The target is a DUF3820 family protein from Fulvivirga, possibly a single domain of it.

Target sequence: MDGIDMNKARQEMAELLEYRMPFGKYKGTKLMKLPVDYLVWFKQNGFPAGKLGRYLQIVLEFKG

Starting nanobody, numbered sequentially along the chain: QVQLQESGGGLVQAGGSLRLSCAASEHTSNILAPGWFRQAPGKEREFVAAISWNGDSTYYADSVKGRFTISRDNAKRTQYLQMSSLKPEDTAVYYCAAWLAISGGGSFRLRRYWGQGTQVTVSS

A model of the two together, with the target as the first chain:
Amino acid sequence: MDGIDMNKARQEMAELLEYRMPFGKYKGTKLMKLPVDYLVWFKQNGFPAGKLGRYLQIVLEFKG
Amino acid sequence: QVQLQESGGGLVQAGGSLRLSCAASEHTSNILAPGWFRQAPGKEREFVAAISWNGDSTYYADSVKGRFTISRDNAKRTQYLQMSSLKPEDTAVYYCAAWLAISGGGSFRLRRYWGQGTQVTVSS
């Protein structure tokens, strides 16, 4: 099944590009600027639930 | 299969300008947002700029905001990065990028494509 909603996907990507880390060592930093080691830590220990976790996974796929 | 080709890089003095171009080999409807990344020696590849598929919205890294402008020509499958007020810290290989959405059951997954890169060197 390939019923992807491209409008929604594009909106989520646009949001991700401006998204800032809401807590922790890098609070306030745009997700695309997060160090790879920090993102790998989430992969090893579990990503947060919801939108933040999804976006962190995408950023790691981009940077890793 | 999308192939991306950059051009326009080179050597420029600090304060100068360059315009980078990126041509795509084909038009595909599942591209999310074309953009640019850069990688300086010894550093991670970092996001520079992106433009929405329809061209209405632009996004920039804080370090380039106000100095770089991204644009695209939808009919020509070409995107541009106008770089002005260049600084030595802008020295890097610049990559044109595209990422494609793949269906994922209520969420999307990515397949990413990079060009070969074009060197920009800013001398002081």
């Amino acid at each position: 099944m390939d019923g992807i909603d491209m409008n929604k996907a594009r909106q989520e990507m646009a949001e991700l590009l401006e998204y800032r880390m809401p807590f922790g060592k890098y609070k306030g930093t745009k997700l695309m600027k997060l160090p790879v080691d920090y993102l790998v830590w989430f992969k090893q220990n579990g990503f947060p639930a919801g939108k933040l976790g999804r976006y962190l996974q995408i950023v790691l796929e981009f940077k890793g | 299969q999308v192939q991306l080709q950059e051009s326009g890089g080179g050597l420029v003095q600090a304060g100068g300008s360059l315009r980078l171009s990126c041509a795509a080999s084909e038009h595909t409807s599942n591209i999310l947002a074309p953009g640019w990344f850069r990688q300086a020696p010894g550093k991670e590849r970092e996001f520079v700029a992106a433009i929405s598929w329809n061209g209405d919205s632009t996004y920039y890294a804080d370090s380039v905001k106000g100095r770089f402008t991204i644009s695209r020509d939808n009919a020509k499958r070409t995107q541009y990065l106008q770089m002005s007020s260049l600084k030595p810290e802008d020295t890097a290989v610049y990559y044109c990028a595209a990422w494609l959405a793949i269906s994922g059951g209520g969420s999307f997954r990515l397949r990413r494509y990079w060009g070969q890169g074009t060197q920009v060197t800013v001398s002081s």

All structures and binding outcomes here are computational predictions, and none has been measured.

The first mutant is R112K, in CDR3, and it is predicted to help binding. The starting nanobody has no reliable placement on the target, whereas this mutant settles with Lys112 hydrogen-bonded to the backbone of the target's Glu61 and Gly64. Lysine's compact amine may fit among these carbonyls better than arginine's broad guanidinium. This mutant becomes the working design.

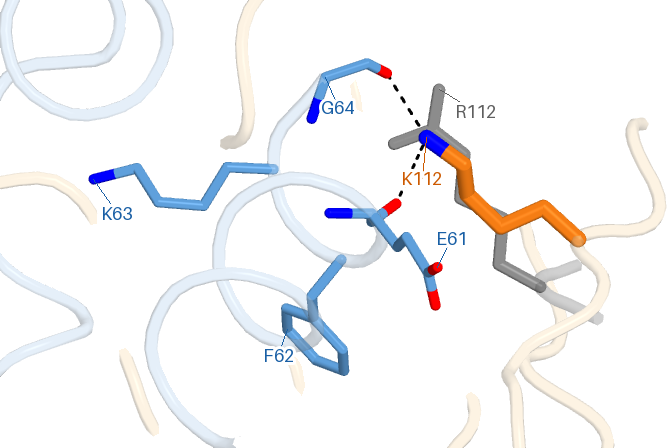
R112K beside target residues Glu61 to Gly64, with the old side chain gray, the new one orange and the target's residues blue. Dashes in these pictures mark polar contacts in a single prediction; the description keeps to bonds found in a majority of the models.

With W99Y/R109K/K112N, predicted affinity decreases. In the working design, Trp99 lies against the target's Phe62 and bonds to its backbone, Arg109 forms a salt bridge with Glu61, and Lys112 holds the nearby backbone. Shortening all three side chains leaves no dependable pose, though the loss cannot be assigned to any one. The mutant is dropped.

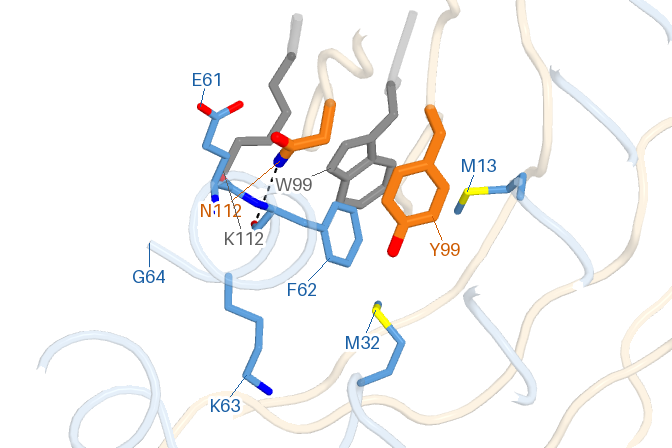
W99Y and K112N with the target's Met13, Met32 and Glu61 to Gly64.

L32F leaves the modelled hold on the target looser than the working design's. Leu32, in CDR1, rests against the target's helical Met6, Ala9 and Arg10, and with phenylalanine the binder no longer docks convincingly. The rigid ring may be hard to accommodate in this arrangement, so leucine stays.

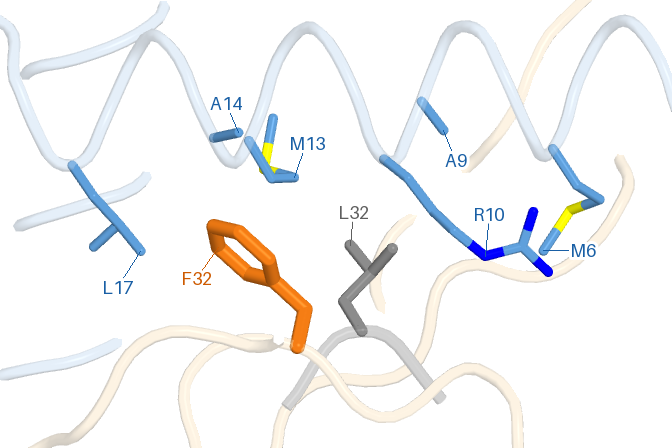
L32F near the target's Met6, Ala9, Arg10 and Met13.

Next is A101S, which is predicted to hurt binding. Ala101 in CDR3 touches the target's Met6, and the serine mutant has no trustworthy pose. A hydroxyl probably suits this nonpolar contact less well than a plain methyl group. Alanine is retained.

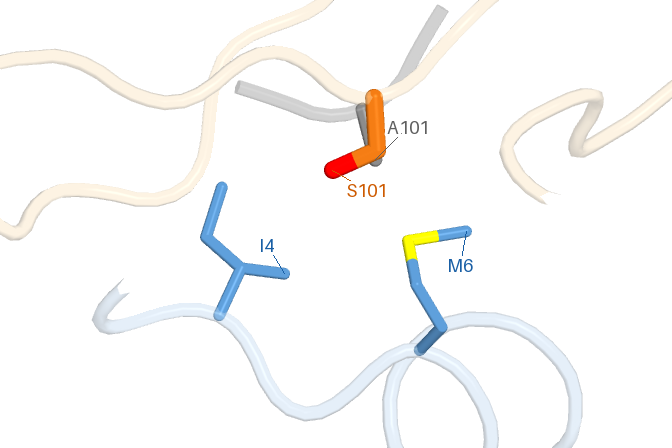
A101S beside the target's Ile4 and Met6.

As a result of Y59I/I102V, computed affinity increases. In CDR2, Tyr59 leans on the target's Leu17, while Ile59 meets Met32 and the side chains of Lys30 and Lys33. Position 102 only grazes the target's Ile4 either way. The binder also gains contacts with Ala14, Glu18 and Arg10, although Lys112 loses its bond to Gly64. Position 59 shows the clearer change, but neither substitution is tested alone. Both enter the working design.

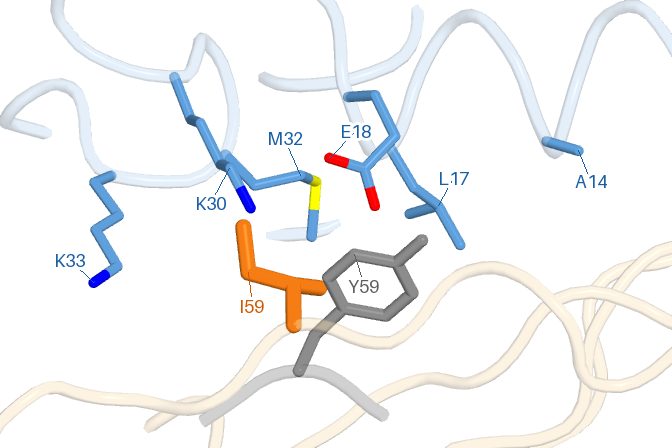
Y59I with the target's Leu17, Lys30, Met32 and Lys33.

S52N/I59L/F108Y loosens the predicted grip. Leu59 keeps isoleucine's partners, and Tyr108 stays on the target's Ala9 while turning phenylalanine's contact with Glu12 into a hydrogen bond. Asn52, however, only brushes Ala14 and Leu17, where serine sat snugly against Ala14. The recently gained contacts with Arg10 and Glu18 also disappear, which may outweigh the new bond. None of these substitutions is kept.

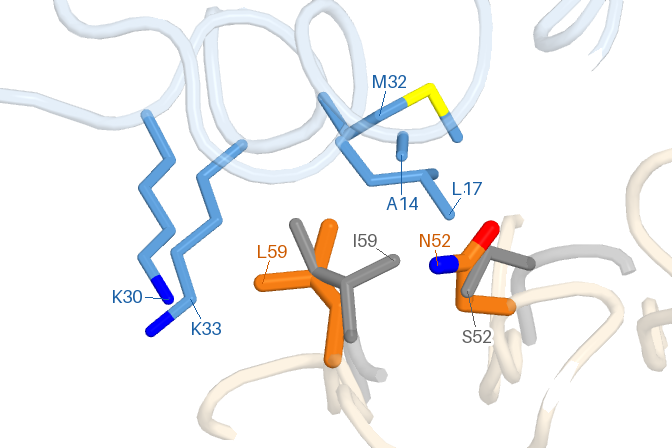
I59L and S52N near the target's Ala14, Leu17, Lys30, Met32 and Lys33.

Consider N30G/L32G/T58I, which is predicted to hurt binding badly. Asn30 covers the target's Met1 and Met6, Leu32 spans Met6, Ala9, Arg10 and Met13, and Thr58 hardly reaches the target. The mutant has no credible placement. The glycines plausibly strip away CDR1's packing and make the loop floppier, though Ile58 may contribute too. The working design stands.

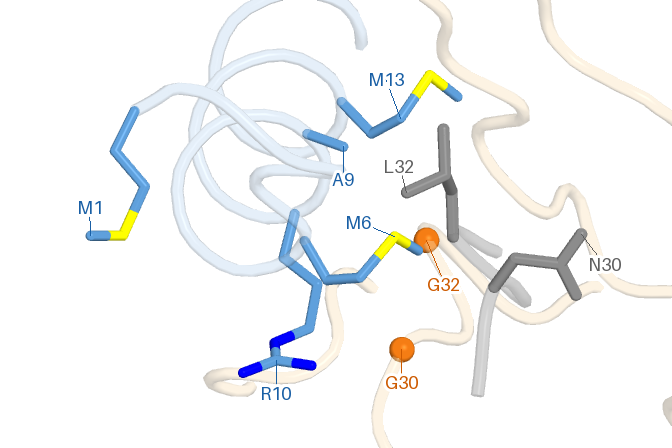
L32G and N30G with the target's Met1, Met6, Ala9, Arg10 and Met13.

With P34T, predicted affinity rises sharply. Neither proline nor threonine at this CDR1 position makes lasting contact with the target, so the effect appears indirect. The binder's Ile59 now reaches the target's Phe62, Trp99 bonds to that residue's backbone, and Phe108 meets Met13. In exchange, Ile31 releases Arg10, Leu32 leaves Met13 and Phe47 leaves Met32. Removing proline's backbone constraint may let the binder seat better around Phe62. Thr34 joins the working design.

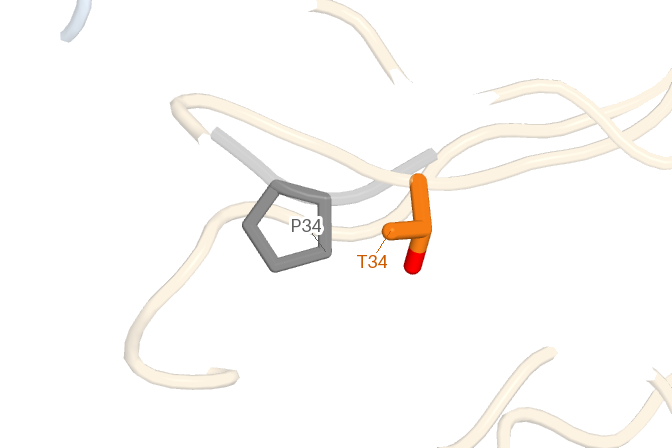
P34T, with no target residue close enough to be drawn.

R109F/K112F leaves the modelled hold far looser. Arg109 lies along the target's Gln57 and Glu61 and pairs with the glutamate's charge, whereas Phe109 finds no stable partner. Phe112 touches Glu61 and Phe62 but cannot supply lysine's hydrogen bonds. The binder shifts, and its Ala50 and Ile59 come off Phe62. Nonpolar rings seem a poor exchange for charged donors here, and the mutant is discarded.

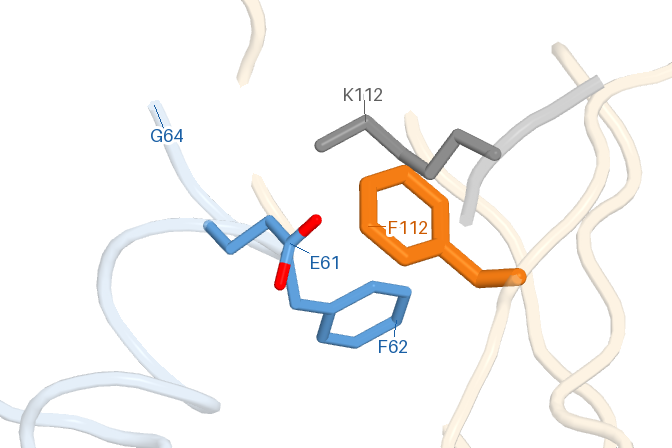
K112F beside the target's Glu61, Phe62 and Gly64.

Now take I31L/G106S/S107G, which is expected to weaken binding. Ile31 only skims the target's Met6 and Arg10, while Leu31 bonds to Arg10 through its backbone. Position 106 stays clear of the target, and Gly107 gives up serine's hydrogen bond to Glu12. Elsewhere, the binder's Leu32 moves from Met6 to Met13, Ile59 leaves Phe62 and Arg109 leaves Gln57. The new bond apparently does not cover these losses, and the mutant is set aside.

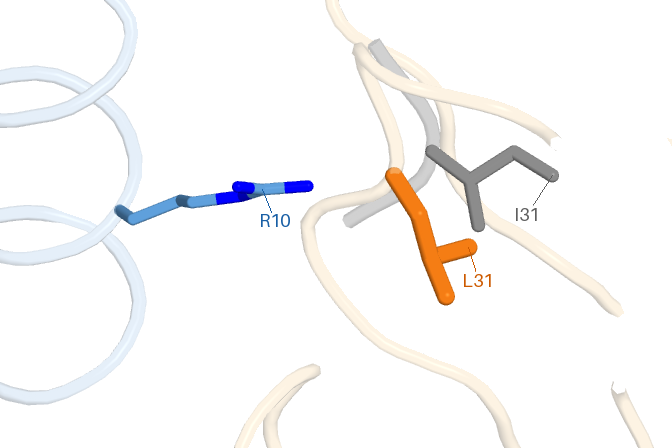
I31L beside the target's Arg10.

After L32F/I59Y, computed affinity holds about level. Phe32 trades leucine's contacts with the target's Met6 and Arg10 for a hydrophobic patch of Met13, Leu16, Leu17, Met32 and Phe62. Tyr59 keeps Met32 and Phe62 and adds Lys33, while the binder's Ala101 and Phe108 lose Met6 and Ala9. Phenylalanine at 32, unfavorable earlier, is thus tolerated in this background, seemingly by exchanging one surface for another. The working design is unchanged.

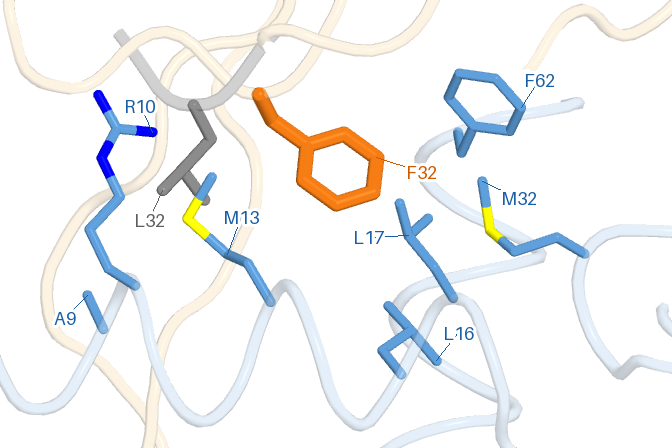
L32F among the target's Met13, Leu16, Leu17, Met32 and Phe62.

I31L alone loosens the predicted hold. Leu31 again replaces a glancing touch with a backbone hydrogen bond to the target's Arg10, and Leu32 again slides from Met6 to Met13. The binder's Phe47 and Ile59 leave Phe62, picking up Met32 and Lys30 respectively. A local gain appears to cost better packing elsewhere, so Ile31 stays for now.

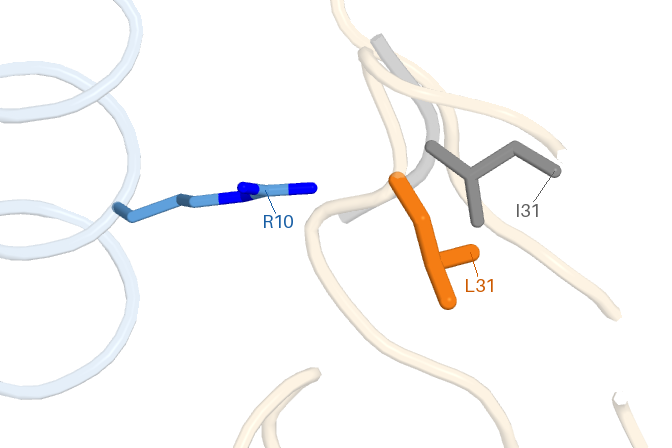
I31L as a single substitution, beside the target's Arg10.

The next mutant, I31P/F108L/K112H, is predicted to hurt binding severely. Pro31 loses isoleucine's light contact with the target. Leu108 keeps the target's Ala9 and Ile58 but swaps Met13 for Glu12, and His112 merely grazes Glu61 where lysine bonded to the backbone. The pose moves, and CDR1 loses Met6 and the bond from Ser29 to Arg10. With both loops disturbed, the cause cannot be narrowed down, and nothing is carried forward.

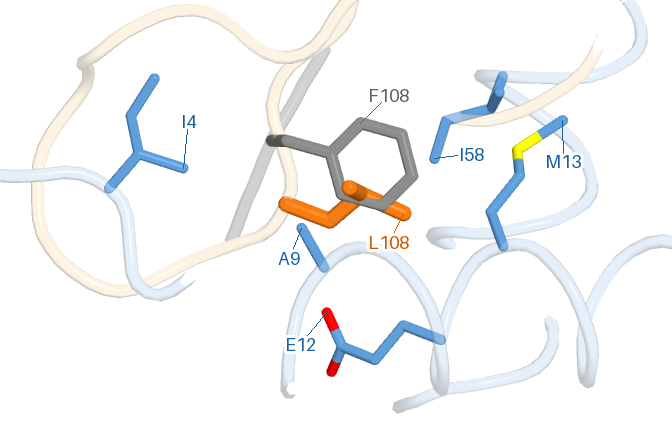
F108L with the target's Ile4, Ala9, Glu12, Met13 and Ile58.

As a result of W99Y/F108I, predicted affinity falls steeply. Tyr99 reproduces tryptophan's packing and backbone bond at the target's Phe62. Ile108, however, reaches only Ala9, where phenylalanine also spanned Met13 and Ile58, and neighboring Arg109 loses Gln57 and its salt bridge to Glu61. This suggests that the ring at 108 helps position CDR3, although a cost from Tyr99 is not excluded. Trp99 and Phe108 remain.

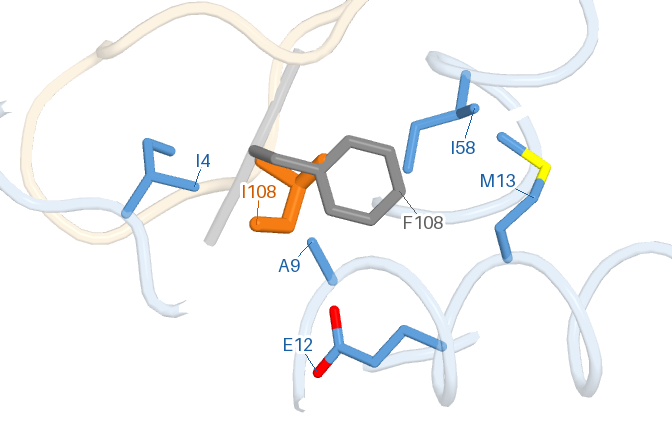
F108I with the target's Ala9, Glu12, Met13 and Ile58.

W53Y/A101R leaves the modelled grip weaker than the working design's. Tyr53 lies against the target's Arg10 as tryptophan does, and Arg101 keeps Met6 while adding a salt bridge to Asp5. Yet Leu32 comes off Met6, and Phe47 and Ile59 come off Phe62. A probably exposed ion pair may be worth less than this hydrophobic packing. The mutant is not adopted.

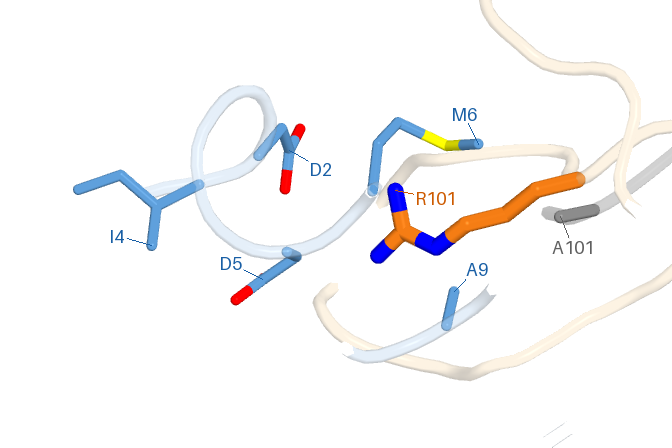
A101R near the target's Ile4, Asp5 and Met6.

Turning to I31L/D56A/S57D, the prediction is that it helps binding. Leu31 makes its backbone bond to the target's Arg10, this time without the losses at Phe62. In CDR2, position 56 has no persistent contact before or after, while Asp57 rests on the target's Leu17, which serine scarcely reached. Since I31L alone is unfavorable, the CDR2 substitutions appear to tip the balance, though their shares are unknown. All three enter the working design.

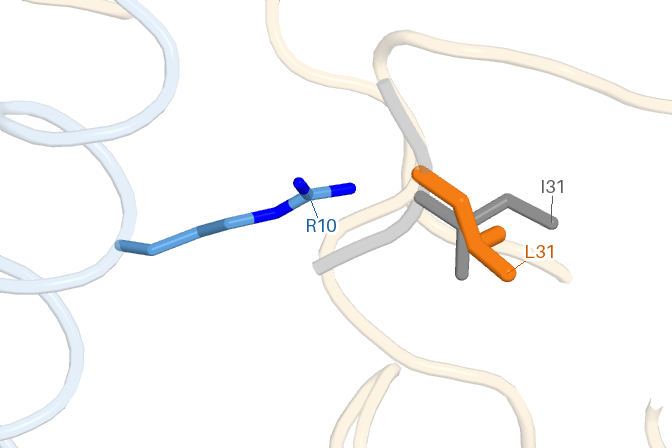
I31L, from the I31L/D56A/S57D mutant, beside the target's Arg10.

With N30W/S107Y/K112T, computed affinity drops a long way. Trp30 adds the target's Ile4 to asparagine's contact with Met6. Tyr107 still touches Arg54 but loses serine's hydrogen bonds to it and to Glu12. Thr112 only brushes Phe62, presumably too short to reach the backbone that lysine holds at Glu61, Phe62 and Gly64. The binder's Phe47 and Ala50 also leave Phe62, and Asp57 leaves Leu17. The mutant is dropped.

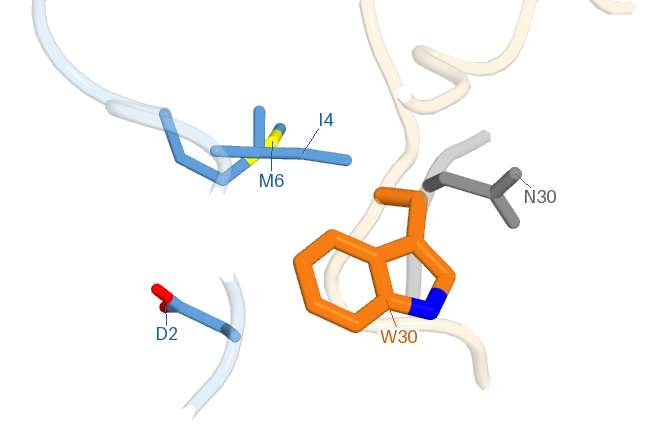
N30W near the target's Asp2, Ile4 and Met6.

R109Y/K112E makes the predicted hold much looser. Tyr109 has no lasting contact in place of arginine's salt bridge to the target's Glu61, and Glu112 replaces lysine's backbone bonds with a negative charge close to that same glutamate. The binder shifts, with Phe47 and Ala50 slipping off Phe62. Lost attraction and added repulsion are a likely explanation, and Arg109 and Lys112 stay.

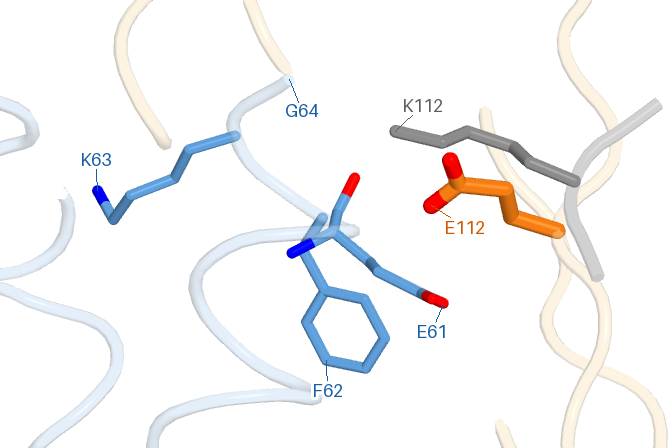
K112E beside target residues Glu61 to Gly64.

Consider L32I/S52T, which is predicted to improve binding. Ile32 keeps leucine's contacts with the target's Ala9 and Arg10 and adds Met13, while Thr52 lightly touches Leu17 where serine had no regular partner. The binder's Ala33 also reaches Phe62. Against that, Ser107 loses its bond to Glu12, Phe108 leaves Met13 and Leu110 loses its packing against Glu61. The branched side chains may fit the helical surface more closely, but their effects are not separated. Both are kept.

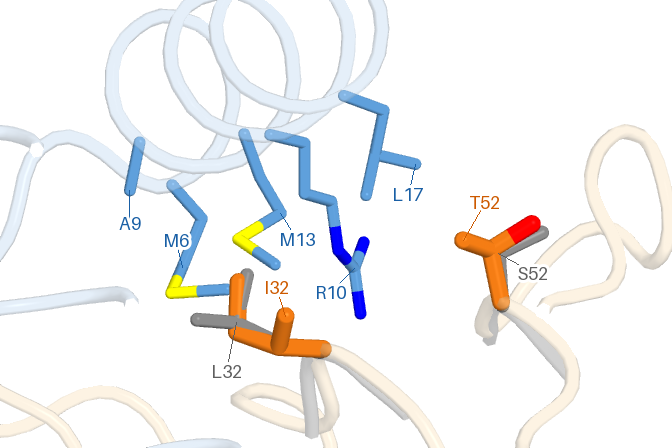
L32I and S52T with the target's Ala9, Arg10, Met13 and Leu17.

This last mutant is the best design overall, with a confidently modelled interface and far better predicted binding than the start. It carries I31L/L32I/P34T/S52T/D56A/S57D/Y59I/I102V/R112K.

Final sequence: QVQLQESGGGLVQAGGSLRLSCAASEHTSNLIATGWFRQAPGKEREFVAAITWNGADTIYADSVKGRFTISRDNAKRTQYLQMSSLKPEDTAVYYCAAWLAVSGGGSFRLRKYWGQGTQVTVSS

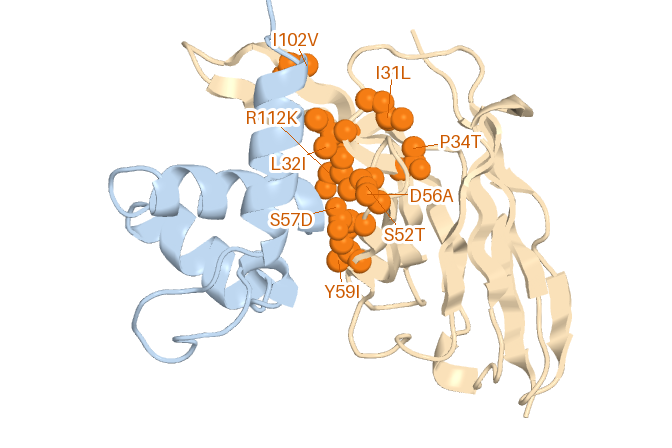
The whole final complex, with the target pale blue, the binder pale orange and the side chains that differ from the start as orange spheres.

The predictions favor a binder that encloses the target's Phe62 and bonds to the backbone around it. Ala33, Phe47, Ala50, Trp99 and Leu110 provide the nonpolar enclosure, with the framework's Phe37 against the target's Lys63. Beside it, they favor long, positively charged side chains: Arg109 for the Glu61 salt bridge and Lys112 for the backbone of Glu61 and Gly64. Every mutant that gives up Lys112 fares worse, although each carries other substitutions too.

Along the target's first helix, the predictions favor a medium aliphatic residue at 32 against Ala9, Arg10 and Met13, and alanine at 101 against Ile4 and Met6. Phenylalanine suits 108, where it bridges Ala9 and Glu12 to the target's Ile58. Arg10 is held by the binder's backbone at 29 and 31 and by the ring of Trp53. At the edge, Asp57 and Ile59 cover the target's Leu17, and the framework's Tyr60 and Asp62 engage Lys33. Like charges remain between the binder's Asp57 and the target's Glu18, and between the binder's Lys65 and the target's Lys33. Threonine is strongly preferred to proline at 34, despite making no steady contact.

The predictions argue against acidic or uncharged replacements facing Glu61, smaller aliphatic residues at 108, serine at 101, and glycines in place of CDR1's contacting side chains. They also discourage accepting a new hydrogen bond or salt bridge when it costs packing around Phe62.